Engineer: The target is a bacterial tRNA (guanine-N(1)-)-methyltransferase, with the sequence MRFDIFTLFPDYFSGPLSTSILKRAREANLIQVELHDIRDATTDKWRVVDDAPFGGGAGMVLKPEIVAKSLENVLNFNVGVSAPPCPVVYLTPQGRTLNQSLVEELATHSRLALLCGHYEGIDERVIEAVQPLEVSLGDFVLTGGEGAAAILIEAVARFVPGVLGNENSASGDSFATGLLEAPHYTRPASWRGRDIPEMLLSGHHANIEAWRLEEALRRTKARRPDLLEAWQHRPMSKRERKIWDKVQSERQPELAPQMDTMPIASKPGAPENIDEENTEK

The starting minibinder is MSPSEEQLEGFRLLARLGVKDEETFLFTARFLWRGMDEDNRARALAWLREEHPDVYDFVMRHVV

Folding the sequences together gives this model.
Amino acid sequence: MRFDIFTLFPDYFSGPLSTSILKRAREANLIQVELHDIRDATTDKWRVVDDAPFGGGAGMVLKPEIVAKSLENVLNFNVGVSAPPCPVVYLTPQGRTLNQSLVEELATHSRLALLCGHYEGIDERVIEAVQPLEVSLGDFVLTGGEGAAAILIEAVARFVPGVLGNENSASGDSFATGLLEAPHYTRPASWRGRDIPEMLLSGHHANIEAWRLEEALRRTKARRPDLLEAWQHRPMSKRERKIWDKVQSERQPELAPQMDTMPIASKPGAPENIDEENTEK
Amino acid sequence: MSPSEEQLEGFRLLARLGVKDEETFLFTARFLWRGMDEDNRARALAWLREEHPDVYDFVMRHVV
Repeated sequence: MRFDIFTLFPDYFSGPLSTSILKRAREANLIQVELHDIRDATTDKWRVVDDAPFGGGAGMVLKPEIVAKSLENVLNFNVGVSAPPCPVVYLTPQGRTLNQSLVEELATHSRLALLCGHYEGIDERVIEAVQPLEVSLGDFVLTGGEGAAAILIEAVARFVPGVLGNENSASGDSFATGLLEAPHYTRPASWRGRDIPEMLLSGHHANIEAWRLEEALRRTKARRPDLLEAWQHRPMSKRERKIWDKVQSERQPELAPQMDTMPIASKPGAPENIDEENTEK
Repeated sequence: MSPSEEQLEGFRLLARLGVKDEETFLFTARFLWRGMDEDNRARALAWLREEHPDVYDFVMRHVV
């Protein structure tokens, strides 16, 4: 899968693309990432890409001709005349929020162009002419689109065959199932007076999976009731229905009480243990 | 694989996801559809009608 990134700051991507899974995926030619410096579309000595906004106000705006030429030179199309050869995604807080469903849809393409804005944004006439998909990470503002583009690449690349060691890993993730994940534990089985749930030591795979669903439903009920509401409308097996009914019958926990502070041992005696796992009452 | 065949494979993957958000589905579906030749468009519709009739009805109303 190919990504073409349009940015004023190509060096931003030296870290995210050169580490861990993305580095291996690029070396294996499973993904290709090309960085395109928007300044390279300038023809003037000073390489000017921005100007003050019409109508006044603070900040600067990316000039329309520079952004359009950058896209045209790389994607080989005429802005406002022909369609681009691949989807263009514009990373902007005005866009629709990126979620797992949109990530999976974007992953069906063989190529994506990622347009990173900076300053107050890009001249709107380029957006009108290109008709990009406008994507946000959430209801917050960044100094530029580069961080959002890096996150989008990582999220989408997980659906490219061979990038993950297990093809089913991406489909089994939290938001792919519609629930928050069950809690995870590793060795040792006892840590600082805290034991792992005994079900995880049982070796009973069916009971462990039922326990994971139960914990996922509890966590989702407490933290993301919107996801729980959506999930309840899916078909349930007899076993899933039993677990659902059990979790729904549980008293809604109060706001997790602050754990008692461990007393400073100024007297002979042990400090109280704090049970951080007992926040779900 | 040819560019048109890549778009056909992407279109089948998109159809398996189903229509969860009409606007983003149409954005993706229109790109994949435009990237296919006539033969692959016919293959896509025949496959879609057989395997995902609800998505087929949606595509016929809004994409084709």

Analyst: All structures and binding effects here are computed estimates that experiments would need to confirm.

Engineer: Is the interaction with the target likely to be reinforced by D21E/L32H in the binder?

Analyst: Yes, likely reinforced, and greatly. In helix 2, L32 only touches target H109, whereas H32 also lies against target T108 and hydrogen-bonds to it. Loop residue E21 keeps the salt bridge D21 makes with target R96, and binder F31 trades target P84 for H109. Histidine plausibly suits its polar neighbours better than leucine, though the substitutions share the credit. This mutant becomes the template.

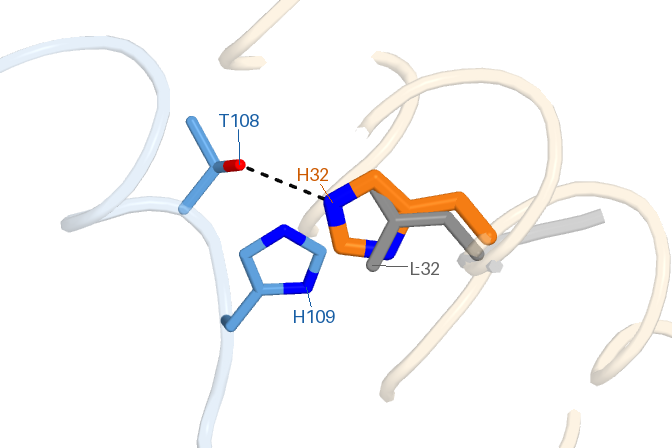
L32H beside target T108 and H109, with the old side chain gray, the new one orange and target residues blue. Throughout, dashed lines are the polar contacts of just the one model drawn; the text follows the consensus of the predictions, so the two can differ.

Engineer: How does L14K/E23S/F27L/T28I affect the thermodynamic favourability of binding?

Analyst: It is predicted to fall sharply. In the template, L14 touches target E105, E23 pairs with target R96, F27 covers target P87, P132 and L133, and T28 hydrogen-bonds to target H109. The mutant has no reliable placement, so its contacts are unknown, but it removes a charge partner, an aromatic ring and a hydroxyl together. The template stays.

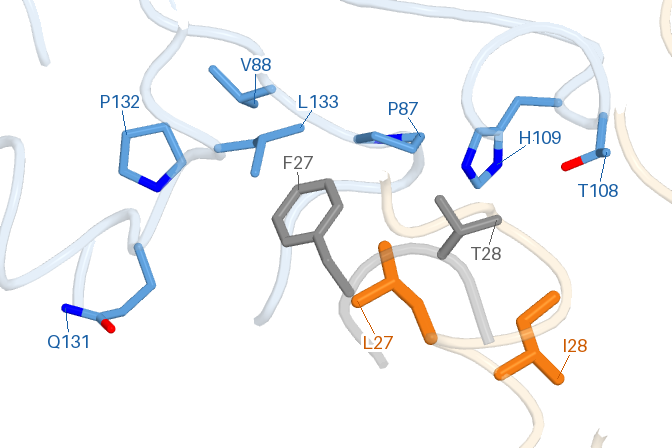
F27L and T28I overlaid on the template's pose, near target P87, H109, P132 and L133.

Engineer: Pick the right word for L26A/R34W binding: stronger or weaker?

Analyst: Stronger, by prediction. Position 26 makes no lasting target contact either way. R34 makes none either, but W34 reaches target loop residue A83, a plausible nonpolar partner for its ring. Binder L14 gains target T108, while T28 gains target E105 and now meets H109 through a backbone hydrogen bond. T28 and F31 both stop nestling against that histidine. Neither substitution is isolated, and both enter the template.

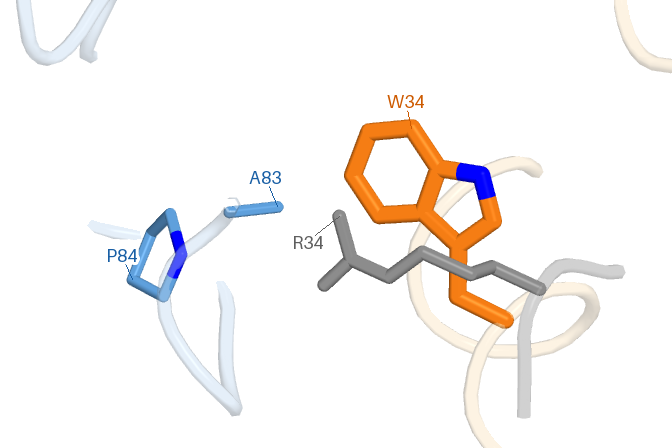
R34W beside target A83 and P84.

Engineer: Is L17A/F27Q likely to reinforce the interaction?

Analyst: No, likely severely undermined, with no dependable bound arrangement. L17 in helix 1 normally rests against target E104 and E105, and alanine has much less reach. Glutamine puts a polar amide where F27 meets the target's nonpolar P87, P132 and L133. Either could explain the loss, and neither is kept.

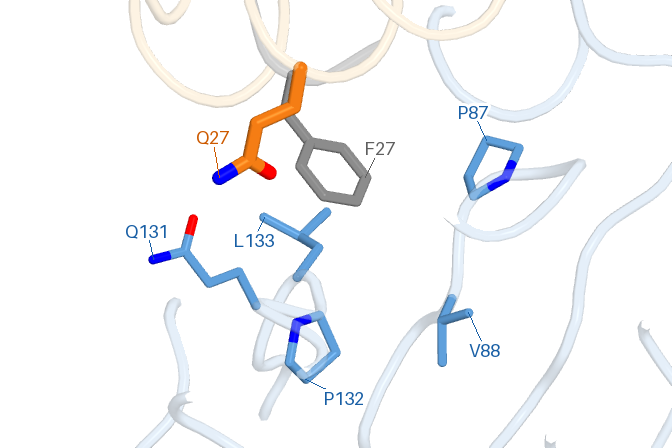
F27Q overlaid on the template's pose, near target P87, P132 and L133.

Engineer: What happens to the favourability of binding with G10A/L14F/L17A/E23L?

Analyst: The estimate drops steeply, and the docking becomes uncertain. Binder G10 only grazes target T108, while L14 and L17 lie along target E104, E105 and T108. Enlarging one leucine and shrinking the other may spoil that fit, and L23 cannot form a salt bridge with target R96. The template stands.

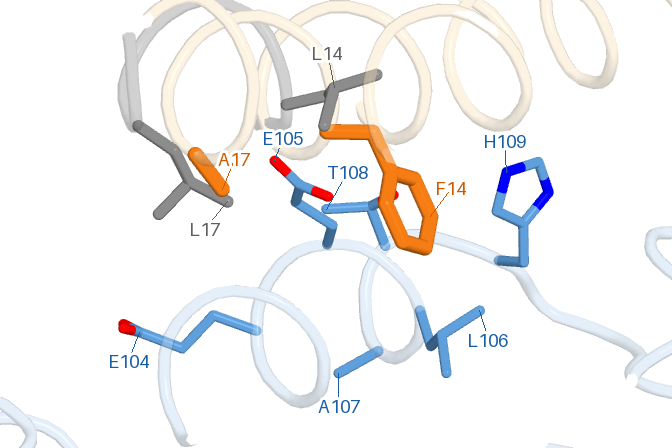
L17A and L14F overlaid on the template's pose, near target E104, E105 and T108.

Engineer: Stronger or weaker for L13Q/E23Y/F27V/H32S?

Analyst: Much weaker in the prediction, with no trustworthy complex. The substitutions disturb L13 against target T108, the pairing of E23 with target R96, the nonpolar contacts of F27, and H32, which in this template hydrogen-bonds to both target T108 and H109. Valine and serine may be too short, but the blame cannot be divided. None carries forward.

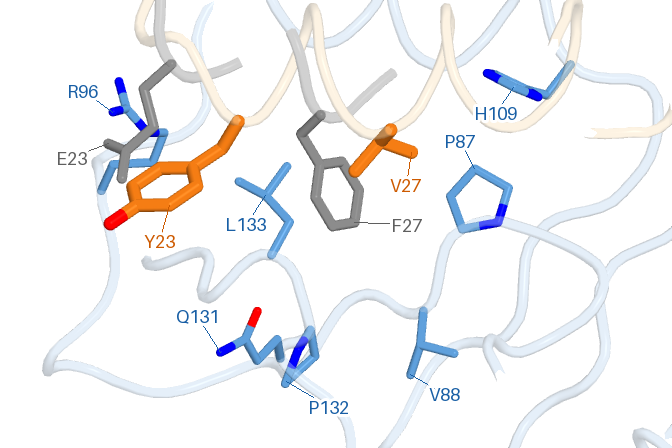
E23Y and F27V overlaid on the template's pose, near target R96, P87, P132 and L133.

Engineer: Would T24D/F27D/T28F/H32Y be expected to reinforce the interaction?

Analyst: No, it is likely badly undermined, and no clear binding mode emerges. T24 touches target R96 and L102 and hydrogen-bonds to target E105, which an aspartate could repel. D27 would bring charge to a nonpolar patch, and larger rings at 28 and 32 might crowd target H109. The template is unchanged.

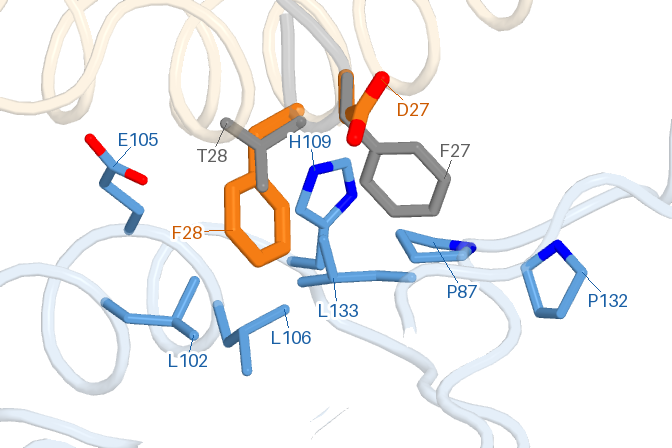
F27D and T28F overlaid on the template's pose, near target P87, E105, H109 and L133.

Engineer: How is the favourability of binding affected by L17M/E21H/E23D/F27W?

Analyst: It is computed to go far down, leaving the new contacts uncertain. E21 and E23 both pair with target R96; histidine gives up the negative charge and aspartate shortens the reach. M17 and W27 remain hydrophobic but reshape the contacts with the target helix and the patch around target L133. The mutant is set aside.

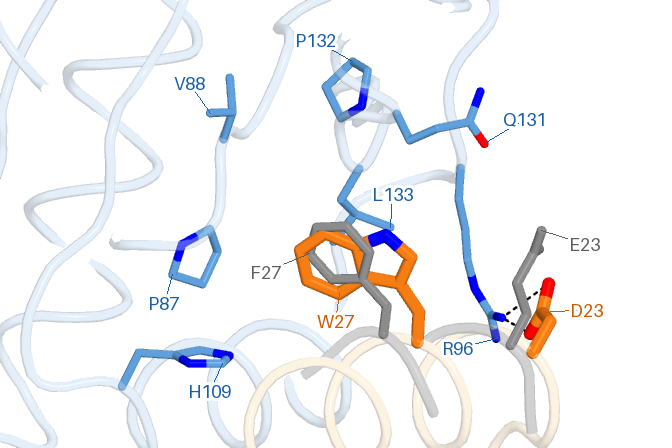
F27W and E23D with target R96, P87, P132 and L133.

Engineer: Is F31W/H32Y binding stronger or weaker?

Analyst: Far weaker, as modelled, with no convincing placement. F31 fits against target P84, C86 and P87, and H32 bonds to target T108 and H109. Enlarging these neighbours may overfill the space, and tyrosine cannot reproduce histidine's hydrogen-bonding geometry. The template keeps both original rings.

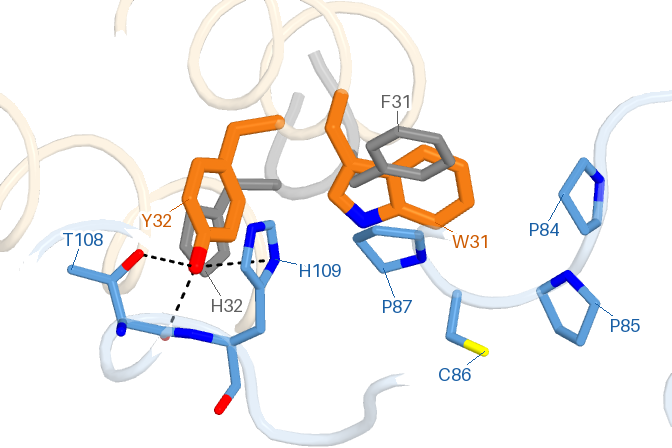
F31W and H32Y with target P84, C86, P87, T108 and H109.

Engineer: Is E9A/L17R/W34R/F58L likely to reinforce the interaction?

Analyst: No, likely greatly undermined, and the binder's position is unresolved. E9 and F58 have no persistent target contacts, though F58 could matter to the binder's fold. W34R removes the ring beside target A83. Arginine at 17 might seem to suit target E104 and E105, but leucine's snug fit may matter more than opposite charge. Nothing is adopted.

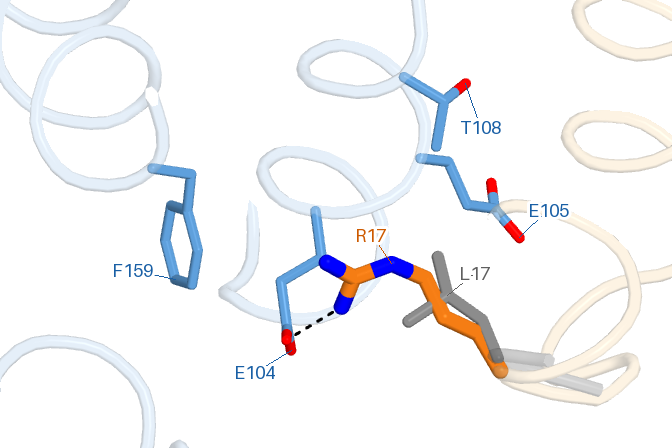
L17R with target E104, E105, T108 and F159.

Engineer: Does L14K/T24D move the favourability of binding up or down?

Analyst: Far down, by prediction, with no credible docking. Both positions touch target E105 in the template. Lysine offers it an opposite charge but replaces a leucine that also meets target T108, and aspartate swaps a hydrogen-bond donor for a like charge. Any attraction from K14 seems insufficient, so the template remains.

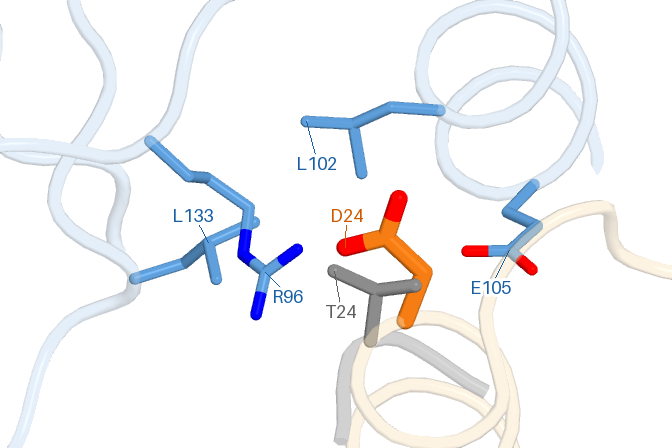
T24D overlaid on the template's pose, near target R96, L102 and E105.

Engineer: Stronger or weaker with L14I/E23L?

Analyst: Predicted to be much weaker, with the bound geometry in doubt. Isoleucine branches closer to the backbone, which may alter the fit against target E105 and T108. Leucine at 23 removes an acid paired with target R96. Even the conservative-looking substitution cannot be cleared, and both are dropped.

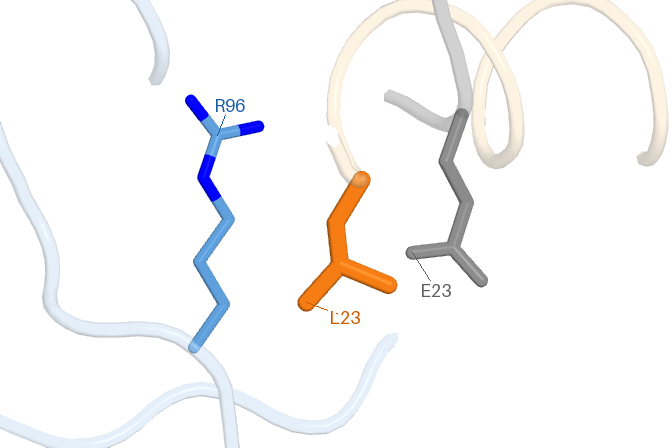
E23L beside target R96.

Engineer: Should L14V/F31M be expected to reinforce the interaction?

Analyst: No, likely undermined, though less severely. V14 still touches target E105 and T108, and M31 keeps target P84, C86 and P87 while adding H109. Those contacts do not explain the decline. Perhaps a smaller valine or a flexible methionine fits the same partners less closely. The template holds.

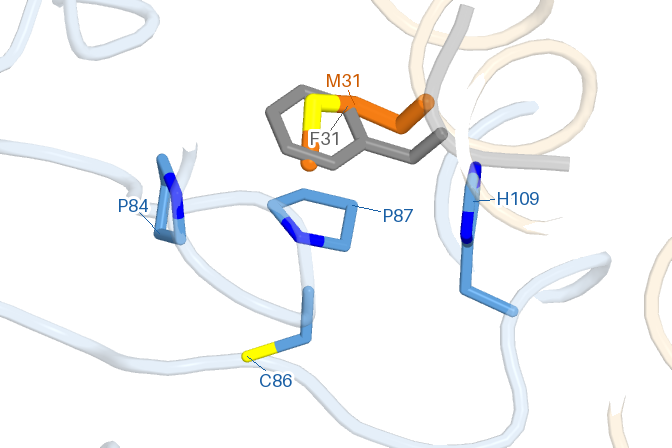
F31M with target P84, C86, P87 and H109.

Engineer: How does F25I/F27Q affect the favourability of binding?

Analyst: The computed favourability falls a long way, and no reliable complex forms. F25 only brushes target E105, whereas F27 spans target P87, P132 and L133. That makes the polar Q27 the likelier cause, although I25 could disturb the binder's own packing. The template is retained.

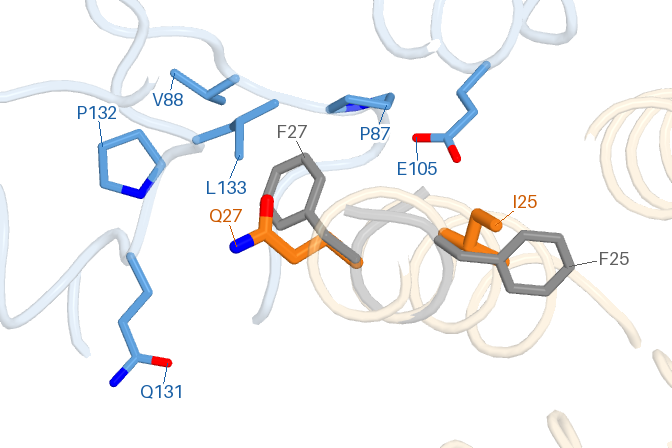
F27Q and F25I overlaid on the template's pose, near target P87, E105, P132 and L133.

Engineer: Which word fits L13D/L17E/T24L/F25Y, stronger or weaker?

Analyst: Weaker, by a wide predicted margin, with no settled placement. Acids replace the leucines that meet target T108, E104 and E105, inviting repulsion from those glutamates. L24 lacks the hydroxyl threonine can offer target E105, while Y25 changes a marginal contact. None is kept.

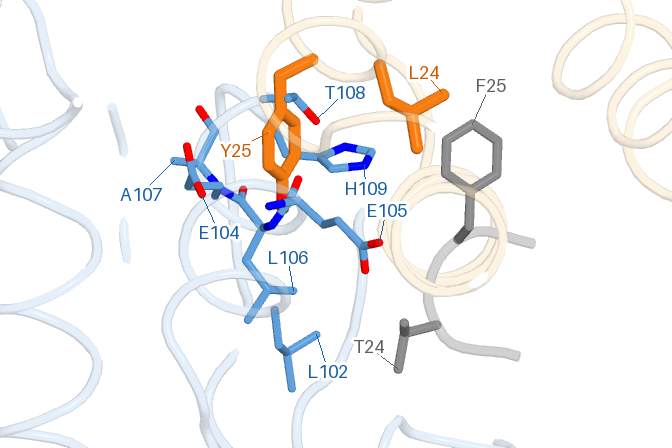
T24L and F25Y overlaid on the template's pose, near target L102, E104 and E105.

Engineer: Is the interaction likely to be reinforced by P3Q/F27M?

Analyst: No, likely undermined. Position 3 has no sustained target contact before or after. M27 keeps target L133 but loses P87 and P132, suggesting that hydrophobicity alone does not replace phenylalanine's broad ring against those prolines. The template keeps P3 and F27.

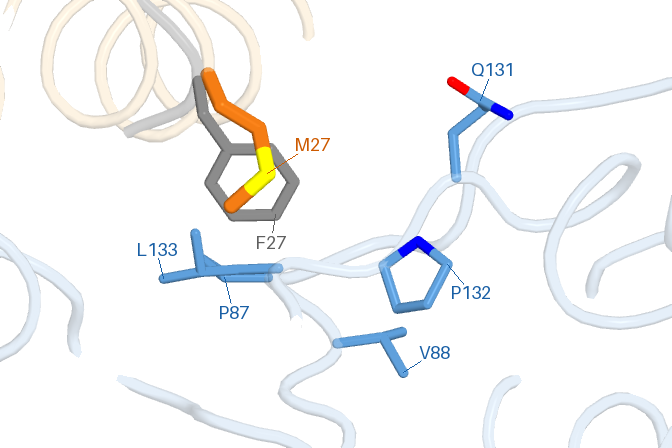
F27M with target P87, P132 and L133.

Engineer: What does R12K/T28M/F31Y/W34Q do to the favourability of binding?

Analyst: It is predicted to go up. M28 preserves the contact with target E105 and the backbone hydrogen bond to target H109, and now also rests against target L106 and H109. Y31 keeps target P84, C86 and P87. Q34 exchanges tryptophan's contact with target A83 for a hydrogen bond to the backbone of target P84. Position 12 stays off the interface. Methionine's reach and the new bond plausibly help, though neither is isolated. This mutant becomes the template.

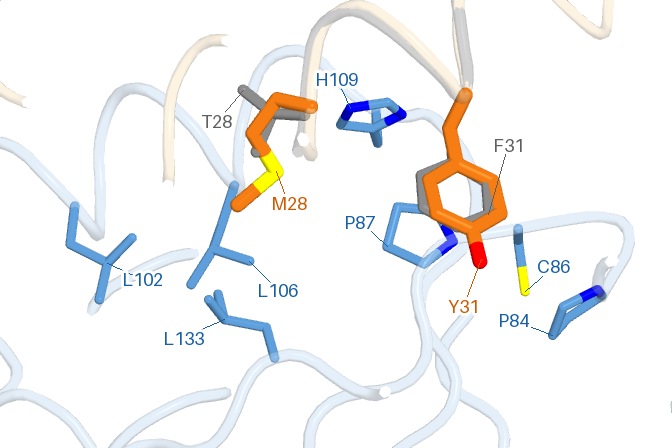
F31Y and T28M with target P84, C86, P87, L106 and H109.

Engineer: Which design is best overall?

Analyst: That last template, predicted to bind far better than the start, with a confidently modelled interface. It carries R12K/D21E/L26A/T28M/F31Y/L32H/R34Q, and its sequence is MSPSEEQLEGFKLLARLGVKEEETFAFMARYHWQGMDEDNRARALAWLREEHPDVYDFVMRHVV

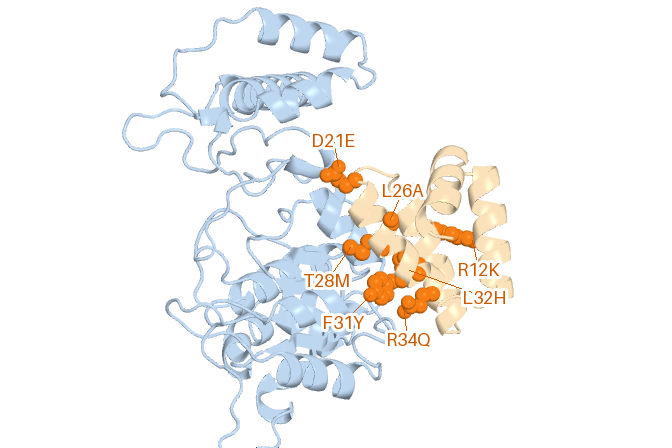
The whole final complex, with the target pale blue, the binder pale orange and side chains that differ from the start as orange spheres.

Engineer: What does this target want from a binder?

Analyst: The predictions favor leucines at binder positions 13, 14 and 17 along target E104, E105 and T108, and phenylalanine at 27 across target P87, P132 and L133. They favor flexible methionine at 28 reaching target L106, and phenylalanine or tyrosine at 31 against the proline-rich target loop.

The favored polar partners are glutamate at 21 for target R96, threonine at 24 for target E105, histidine at 32 for target T108 and H109, and glutamine at 34 for the target P84 backbone. E23 seems worth keeping because every mutant replacing it fares much worse, although its salt bridge is not among the final contacts.

The predictions argue against replacing F27, charging the helix 1 leucine positions, placing an acid at 24, or enlarging 31 and 32 together. Since every mutant combines substitutions, these preferences are inferences about individual positions.